# Minibinder variants against a bacterial molybdenum-pterin-binding protein

Target, molybdenum-pterin-binding protein: MGKTARHGATATPGQGQRGLEPAQLSALEQAFRDWVAASRRQADRLSRQRLWLIFLLLRSTGARLGEVLALDPGRDLDLEPTRTLVRFRSNGGDREVPLPADVAEELRVALADPALLGSLGDDLSRLFDMDQGHVRRKFYERALEAGIPRELASPSVLRRSLARKLVRQDVPLPVVQRMLGQSSANLTAAFCDYSEDEAGLIVEEYLRREERRKTSARNRFAGQITRVLRGPVVSEIELTSLGGFKVYSVVTLDSVERLGIRPGVLATADIKAPWVQVTAGADEPVCTAANRYPGVVRRVLAHADEPVAAEVVAELADGTRMAAVITAESARRLGLKEGAPVWVSFGAFSVILNFG

Starting binder: GKKKEKLSLKEQEKKKNLELLGILYEAYIKQTKQAEKNIKVLKMFKPSKQIKELIENQKKIIEGLKIDFQGSFKELL

Backbone model:
Amino acid sequence: MGKTARHGATATPGQGQRGLEPAQLSALEQAFRDWVAASRRQADRLSRQRLWLIFLLLRSTGARLGEVLALDPGRDLDLEPTRTLVRFRSNGGDREVPLPADVAEELRVALADPALLGSLGDDLSRLFDMDQGHVRRKFYERALEAGIPRELASPSVLRRSLARKLVRQDVPLPVVQRMLGQSSANLTAAFCDYSEDEAGLIVEEYLRREERRKTSARNRFAGQITRVLRGPVVSEIELTSLGGFKVYSVVTLDSVERLGIRPGVLATADIKAPWVQVTAGADEPVCTAANRYPGVVRRVLAHADEPVAAEVVAELADGTRMAAVITAESARRLGLKEGAPVWVSFGAFSVILNFG
Amino acid sequence: GKKKEKLSLKEQEKKKNLELLGILYEAYIKQTKQAEKNIKVLKMFKPSKQIKELIENQKKIIEGLKIDFQGSFKELL
């Protein structure tokens, strides 16, 4: 895929597939499930189940095979329902990778299985301790059964497949690198100054989106609380989004205390489309809306069945999609069309903060 | 078919690393181009403190992406 830095991002003719497509991943997963189910003896089933868990971890974390095989479940897995992650140790430093809910559940079930624990001599630290050659061979066999080309039939393809998936979903490069355990020269750029918790938020958001692929994420800013200005009745909360936008919300003092709102807390800010205003042109609106962002109209949607209202979709300068529901007359009067510069604005009292 | 090349273990690891590096390069280029596009869009607006800060943030992102990719290039090579 794509030659390195020769002249930009152009495809290289004739290059083979670098990672698995979703259908291939599904077929591979099914081949493993079928293989476990086809076992005739309990000892074979338990051995195949261990390989299944190794596959799940490789697929979901992009870790190197050696990193997964070195895991100690008691030390390295945190499977609490509210926080599920795995800790990897490497020469480049330790990292925590969030686990999808379904993978975490599979691990919980396996760790509670007395037959599996007994097969390990009551030593759970042996769960992933398998010979690399054995794992590579069994992976290769399942890959061929799933119709995967020989050049892609090694466990490292799962690491590349996850990397490609995250890149296609526009996960920031340094977060992809951190998840994969790539040491970088220095992650000191603005959005590269993510703490471990902030990087975890980004990955968790992408895992959550994967679980709900049917839902477009519009009118939402994910980020960190960066300032709380307390008043006698209400507080103004500043959230800095992952794209660098500052979003202002006003909440009651009771909400601040009850929800533990303070600098450093991770949250999302949501705004309903009818509360979003659009101002045409390059000039920042002079208005009472605390939230005002430059953007470009992506489309204006008017339906024959809805002659009164129109939907304007604007893209903010960081790629955030905002939808506004306005009157069809206003859309015509302002001449809103694709490519037009606009300001998107909304009041602080219209912003809903969600935590956790 | 063609006889599979007899690569040493070190050569096989380097080939796999180059494939991963290619994927990371795609992210680097795509995200750099997006940040450059964002700057072009921001320049359509009347200069202000907010617009200048947003442009500067995008420039920091571009420089950070370069540094981050160079780190992976050095490590995987």

All structures and binding outcomes here are computed predictions, not measurements.

## The binder's loop and first helix

Q: How does Phe45→Leu, in the binder's loop, compare with the starting design?

A: It scores far below the start, which remains the current lead. Phe45 rests against the target's Ala282, Pro294, Gly295, Pro341, Val342 and Trp343. The mutant cannot be placed reliably, perhaps because leucine covers this patch less fully than an aromatic ring.

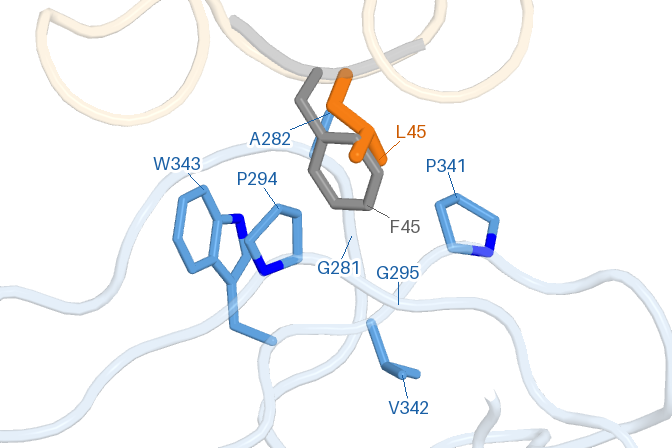
Phe45→Leu overlaid on the lead's pose, with the old side chain gray, the new one orange, and target residues including Pro294 and Trp343 blue. Each close-up shows one of several predicted models, with close polar atoms joined by dashes; a bond that most other predictions lack is treated as absent in the text.

Q: What happens with Ala27→Val + Lys46→Arg, in helix 1 and the loop?

A: The pair is far inferior by the score. In the lead, Ala27 meets target Val167, and Lys46 forms a backbone-to-backbone hydrogen bond with target Ala282. Valine may crowd its site, but the mutant's placement is uncertain and neither mutation is isolated.

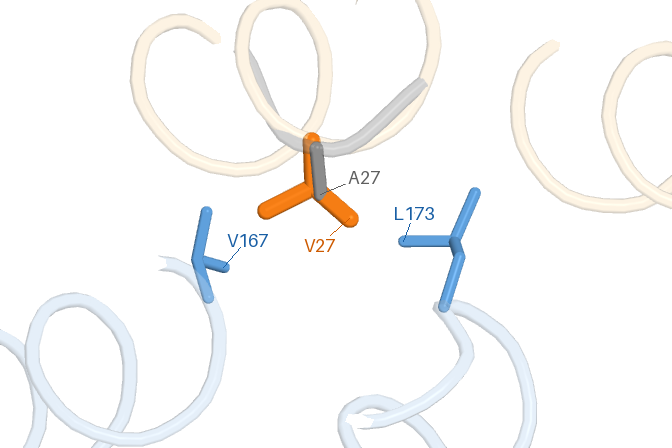
Ala27→Val overlaid on the lead's pose, beside target Val167 and Leu173.

Q: How does Leu20→Lys, in helix 1, fare?

A: It scores far below the current lead, with no dependable bound structure. Leu20 only grazes the target's Arg159, Arg160, Ala163, Leu180 and Gln182, but lysine would plausibly be repelled by those arginines.

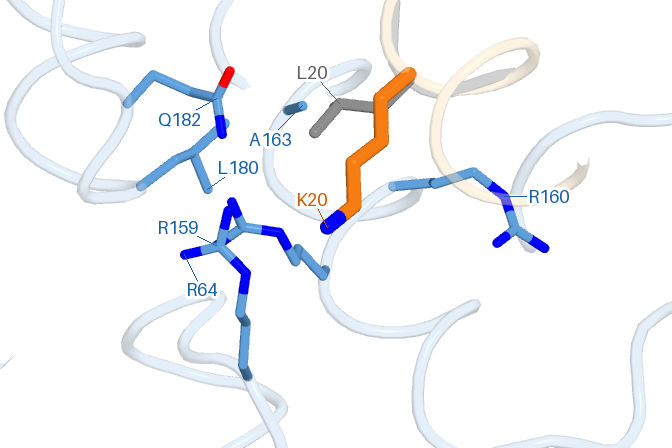
Leu20→Lys overlaid on the lead's pose, near target Arg159, Arg160 and Leu180.

Q: What about Lys30→His + Leu76→Val, one in each helix?

A: By the score, this mutant is far inferior. Lys30 makes a salt bridge with target Asp170, and Leu76 lies against target Gln182. A mostly neutral histidine and a shorter valine could each weaken a contact, although the new arrangement is unresolved.

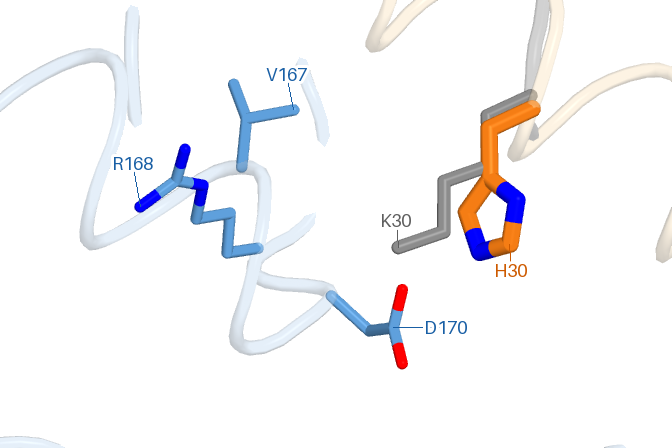
Lys30→His overlaid on the lead's pose, near target Arg168 and Asp170.

Q: Where does Gln31→Glu + Asn57→Leu, again spanning both helices, rank?

A: It scores far below the current lead and has no clear docking position. Gln31 hydrogen-bonds to the backbone of target Val171 and Leu173, while Asn57 brushes target Ala190, Gly243 and Gly244. Both mutations remove a hydrogen-bond donor, and either could be responsible.

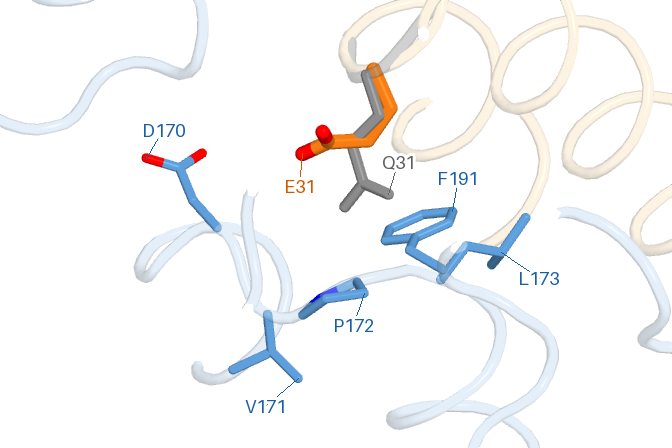
Gln31→Glu overlaid on the lead's pose, near target Asp170, Val171 and Leu173.

Q: What does Leu24→Arg do in helix 1?

A: The result is far inferior by the score. Leu24 makes a hydrophobic contact with target Leu173, where burying a charge is probably costly. The arginine's own contacts cannot be predicted with confidence.

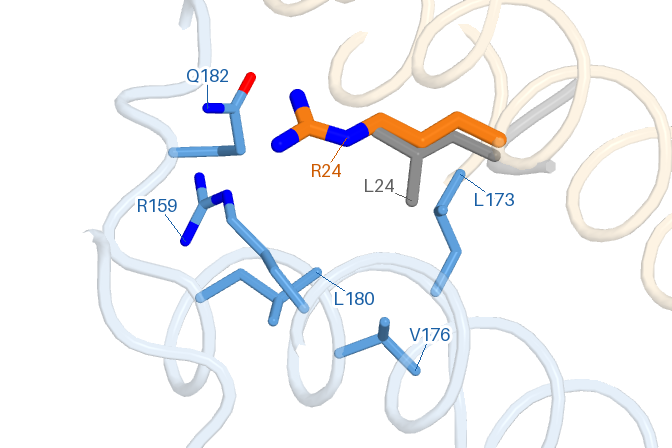
Leu24→Arg overlaid on the lead's pose, near target Arg159, Leu173 and Leu180.

Q: How does Ile29→Glu, further along that helix, compare?

A: It scores below the current lead, and its placement is unreliable. Ile29 has no consistent partner on the target, so contacts do not explain the drop.

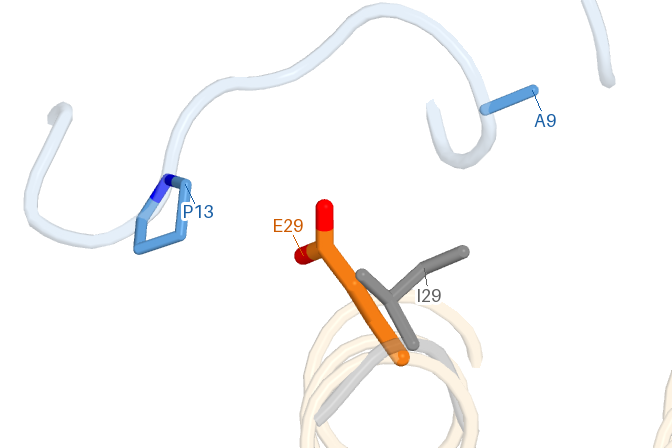
Ile29→Glu, with target Ala9 and Pro13.

Q: And the neighbouring Tyr28→Ala?

A: This mutant scores far below the current lead, without a convincing complex. Tyr28 makes only glancing contact with target Leu173, too little to explain the loss. Its ring may instead support the binder's own fold.

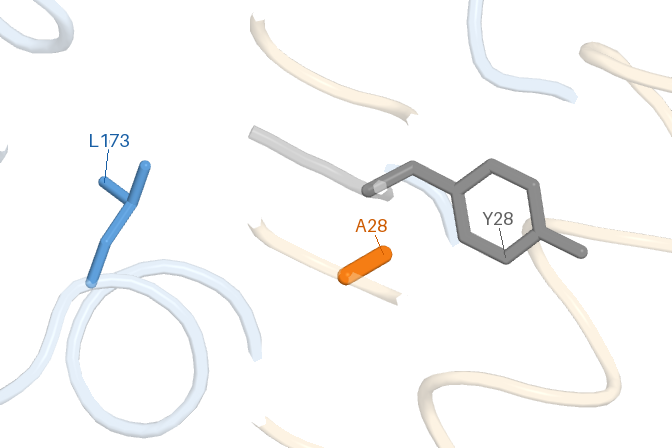
Tyr28→Ala, with target Leu173.

Q: What follows from Ala27→Thr alone?

A: It is inferior by the score. Alanine fits against target Val167, whereas the threonine mutant finds no trustworthy position. Together with the earlier valine-containing pair, this suggests little room for a branched side chain.

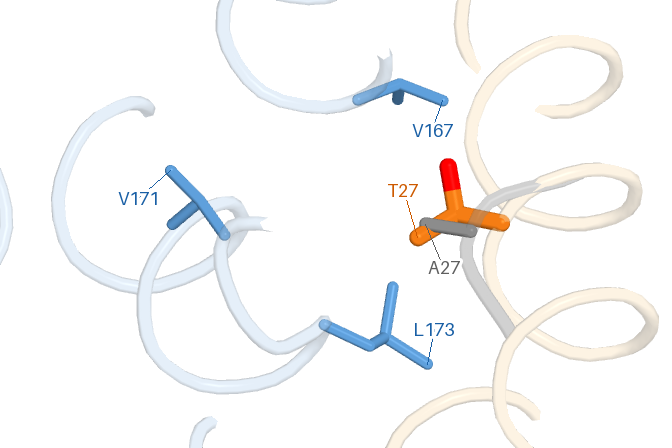
Ala27→Thr, with target Val167, Val171 and Leu173.

## The binder's loop and second helix

Q: How does Phe45→Val fare in the loop?

A: It scores far below the current lead. The ring that covers target Pro294, Pro341 and Trp343 is gone, and no reliable arrangement emerges. As with leucine, a smaller aliphatic side chain appears insufficient.

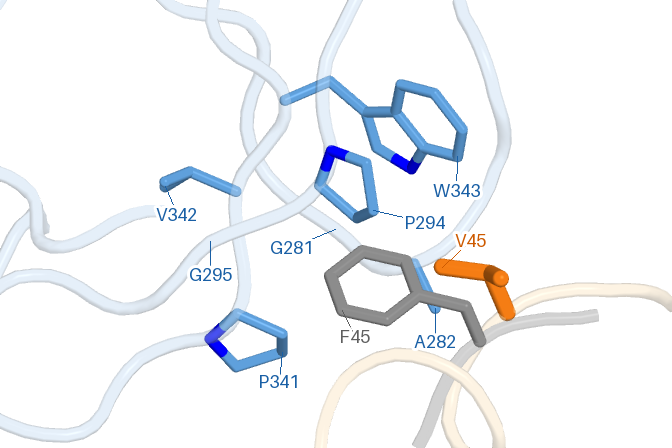
Phe45→Val, with target Pro294, Pro341 and Trp343.

Q: What is the effect of Ile61→Trp, in helix 2?

A: By the score, it is inferior. Ile61 sits against target Phe191. Tryptophan may be too bulky there, though the modelled complex is too uncertain to show this.

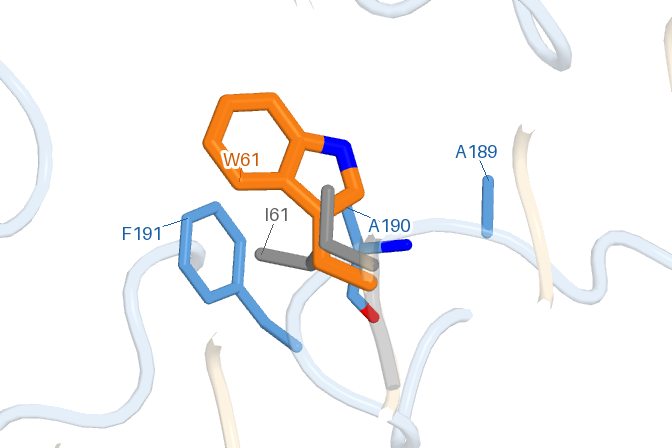
Ile61→Trp, with target Ala189, Ala190 and Phe191.

Q: Where does Asn57→Ser + Phe69→Leu, both in helix 2, rank?

A: It scores below the current lead, with its binding geometry in doubt. Asn57 skims target Ala190, Gly243 and Gly244, and Phe69 skims target Leu173 and Gln177. Such light contacts neither explain the result nor single out one mutation.

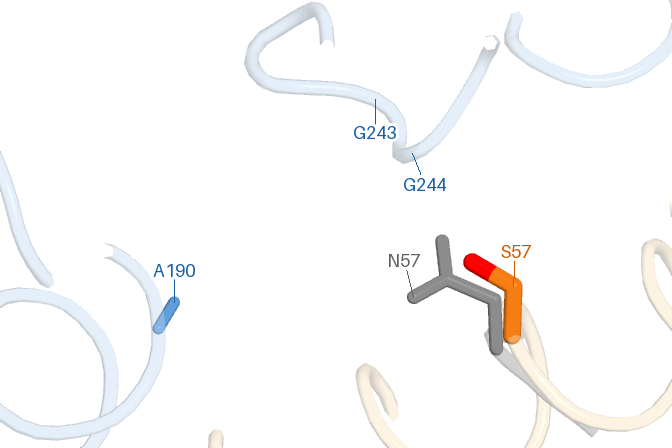
Asn57→Ser, with target Ala190, Gly243 and Gly244.

Q: What does Asp68→Ala do in the same helix?

A: It scores above the starting design and becomes the current lead. Ala68 keeps the backbone hydrogen bond to target Gln177 and gains packing against target Leu173 and Pro174. A methyl group probably suits this nonpolar patch better than a carboxylate. Elsewhere, binder Tyr25 loses contact with target Ala5.

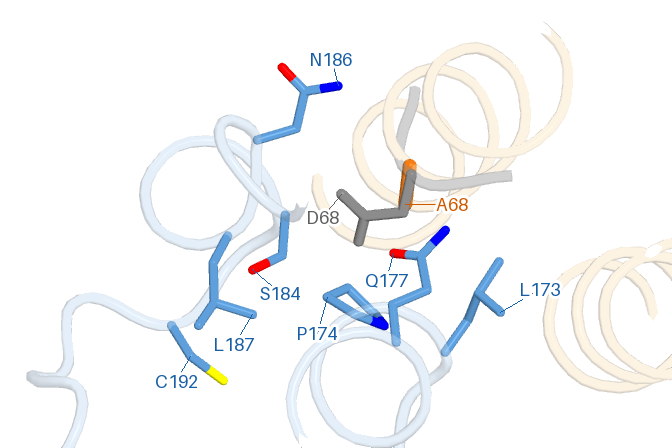
Asp68→Ala, with target Leu173, Pro174 and Gln177.

Q: With Ala68 in place, how does Phe73→Lys in helix 2 compare?

A: It is superior by the score and is carried forward. Neither side chain steadily touches the target, so contacts offer no explanation. Lysine may simply suit an exposed position better.

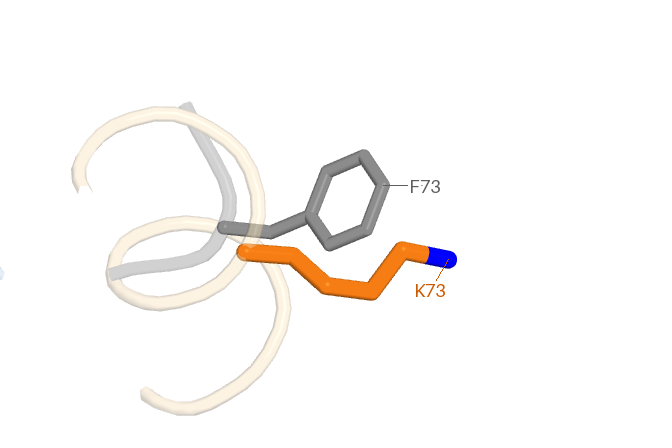
Phe73→Lys, with no target residue close enough to draw.

## The target's arginine-rich patch

Q: What happens with Lys16→Asp + Gly71→Ser, in helices 1 and 2?

A: The pair scores above the current lead, and both mutations are kept. Lys16 touches target Ser156 but lies near the like-charged target Arg136. Asp16 retains the Ser156 contact, adds a hydrogen bond to it and forms a salt bridge with target Arg160. Position 71 merely shifts a faint contact from target Ser184 to Ser183.

Meanwhile, binder Leu20 settles against target Leu180, and binder Glu19 loses its salt bridge to Arg160. Charge reversal is a plausible source of the gain, but no mutant isolates it.

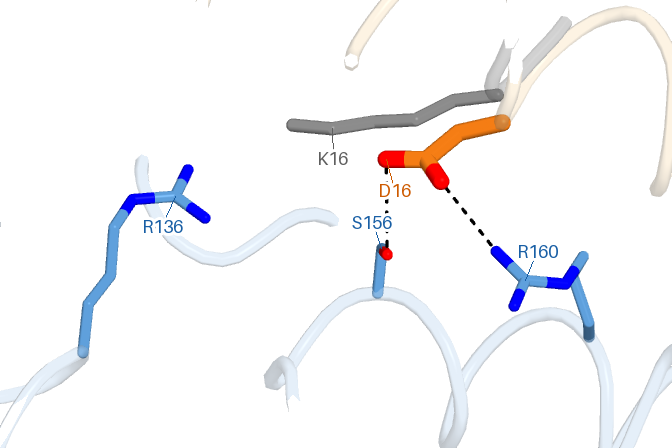
Lys16→Asp, with target Arg136, Ser156 and Arg160.

Q: How does Leu20→Val + Ile23→Glu, both in helix 1, fare?

A: It is far inferior by the score, so the current lead stands. Position 20 trades target Leu180 for Arg159. Ile23 lies against target Arg18, Arg160, Ala163 and Arg164; Glu23 forms a salt bridge with Arg18 and keeps Ala163 and Arg164, but loses Arg160.

Binder Glu19 switches its salt bridge from Arg18 to Arg160, while binder Asn17 and Ser71 gain hydrogen bonds to target Arg64 and the Ser183 backbone, respectively. These polar gains seem not to repay the lost hydrophobic packing, though either mutation could be the cause.

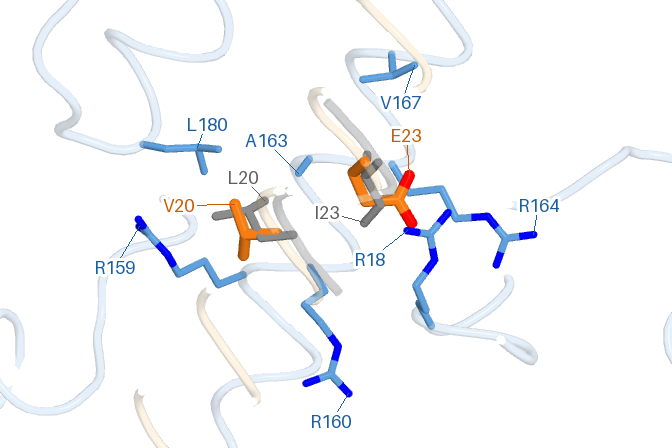
Leu20→Val + Ile23→Glu, with target Arg18, Arg159, Arg160, Arg164 and Leu180.

## The whole interface

The best design carries Asp68→Ala + Phe73→Lys + Lys16→Asp + Gly71→Ser. It scores far above the start, and its interface is confidently predicted.

Its sequence: GKKKEKLSLKEQEKKDNLELLGILYEAYIKQTKQAEKNIKVLKMFKPSKQIKELIENQKKIIEGLKIAFQSSKKELL

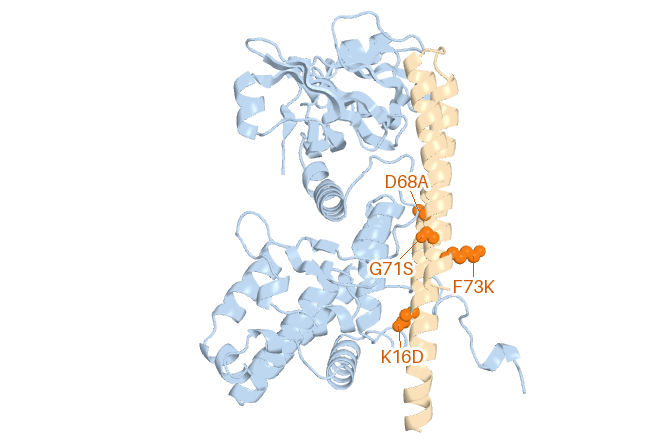
The final complex, with the target pale blue, the binder pale orange and side chains that differ from the start as orange spheres.

The predictions favor a hydrophobic framework on the binder: aromatic Phe45 over target Pro294 and Trp343, Leu24 against target Leu173, and Ile61 against target Phe191. Leu20 and Ile23 are best kept together. Small side chains suit binder positions 27 and 68, facing target Val167 and Leu173.

Around this framework, the favored design pairs Asp16 with target Arg160, Lys30 with target Asp170, and Gln31 with the target backbone, although these positions are tested only in double mutants. Tyr28 and Lys73 are also preferred despite little or no target contact.

For predicted binding, avoid shrinking binder Phe45 or Tyr28, enlarging Ala27 or Ile61, placing positive charge at 20 or 24, or putting glutamate at 29.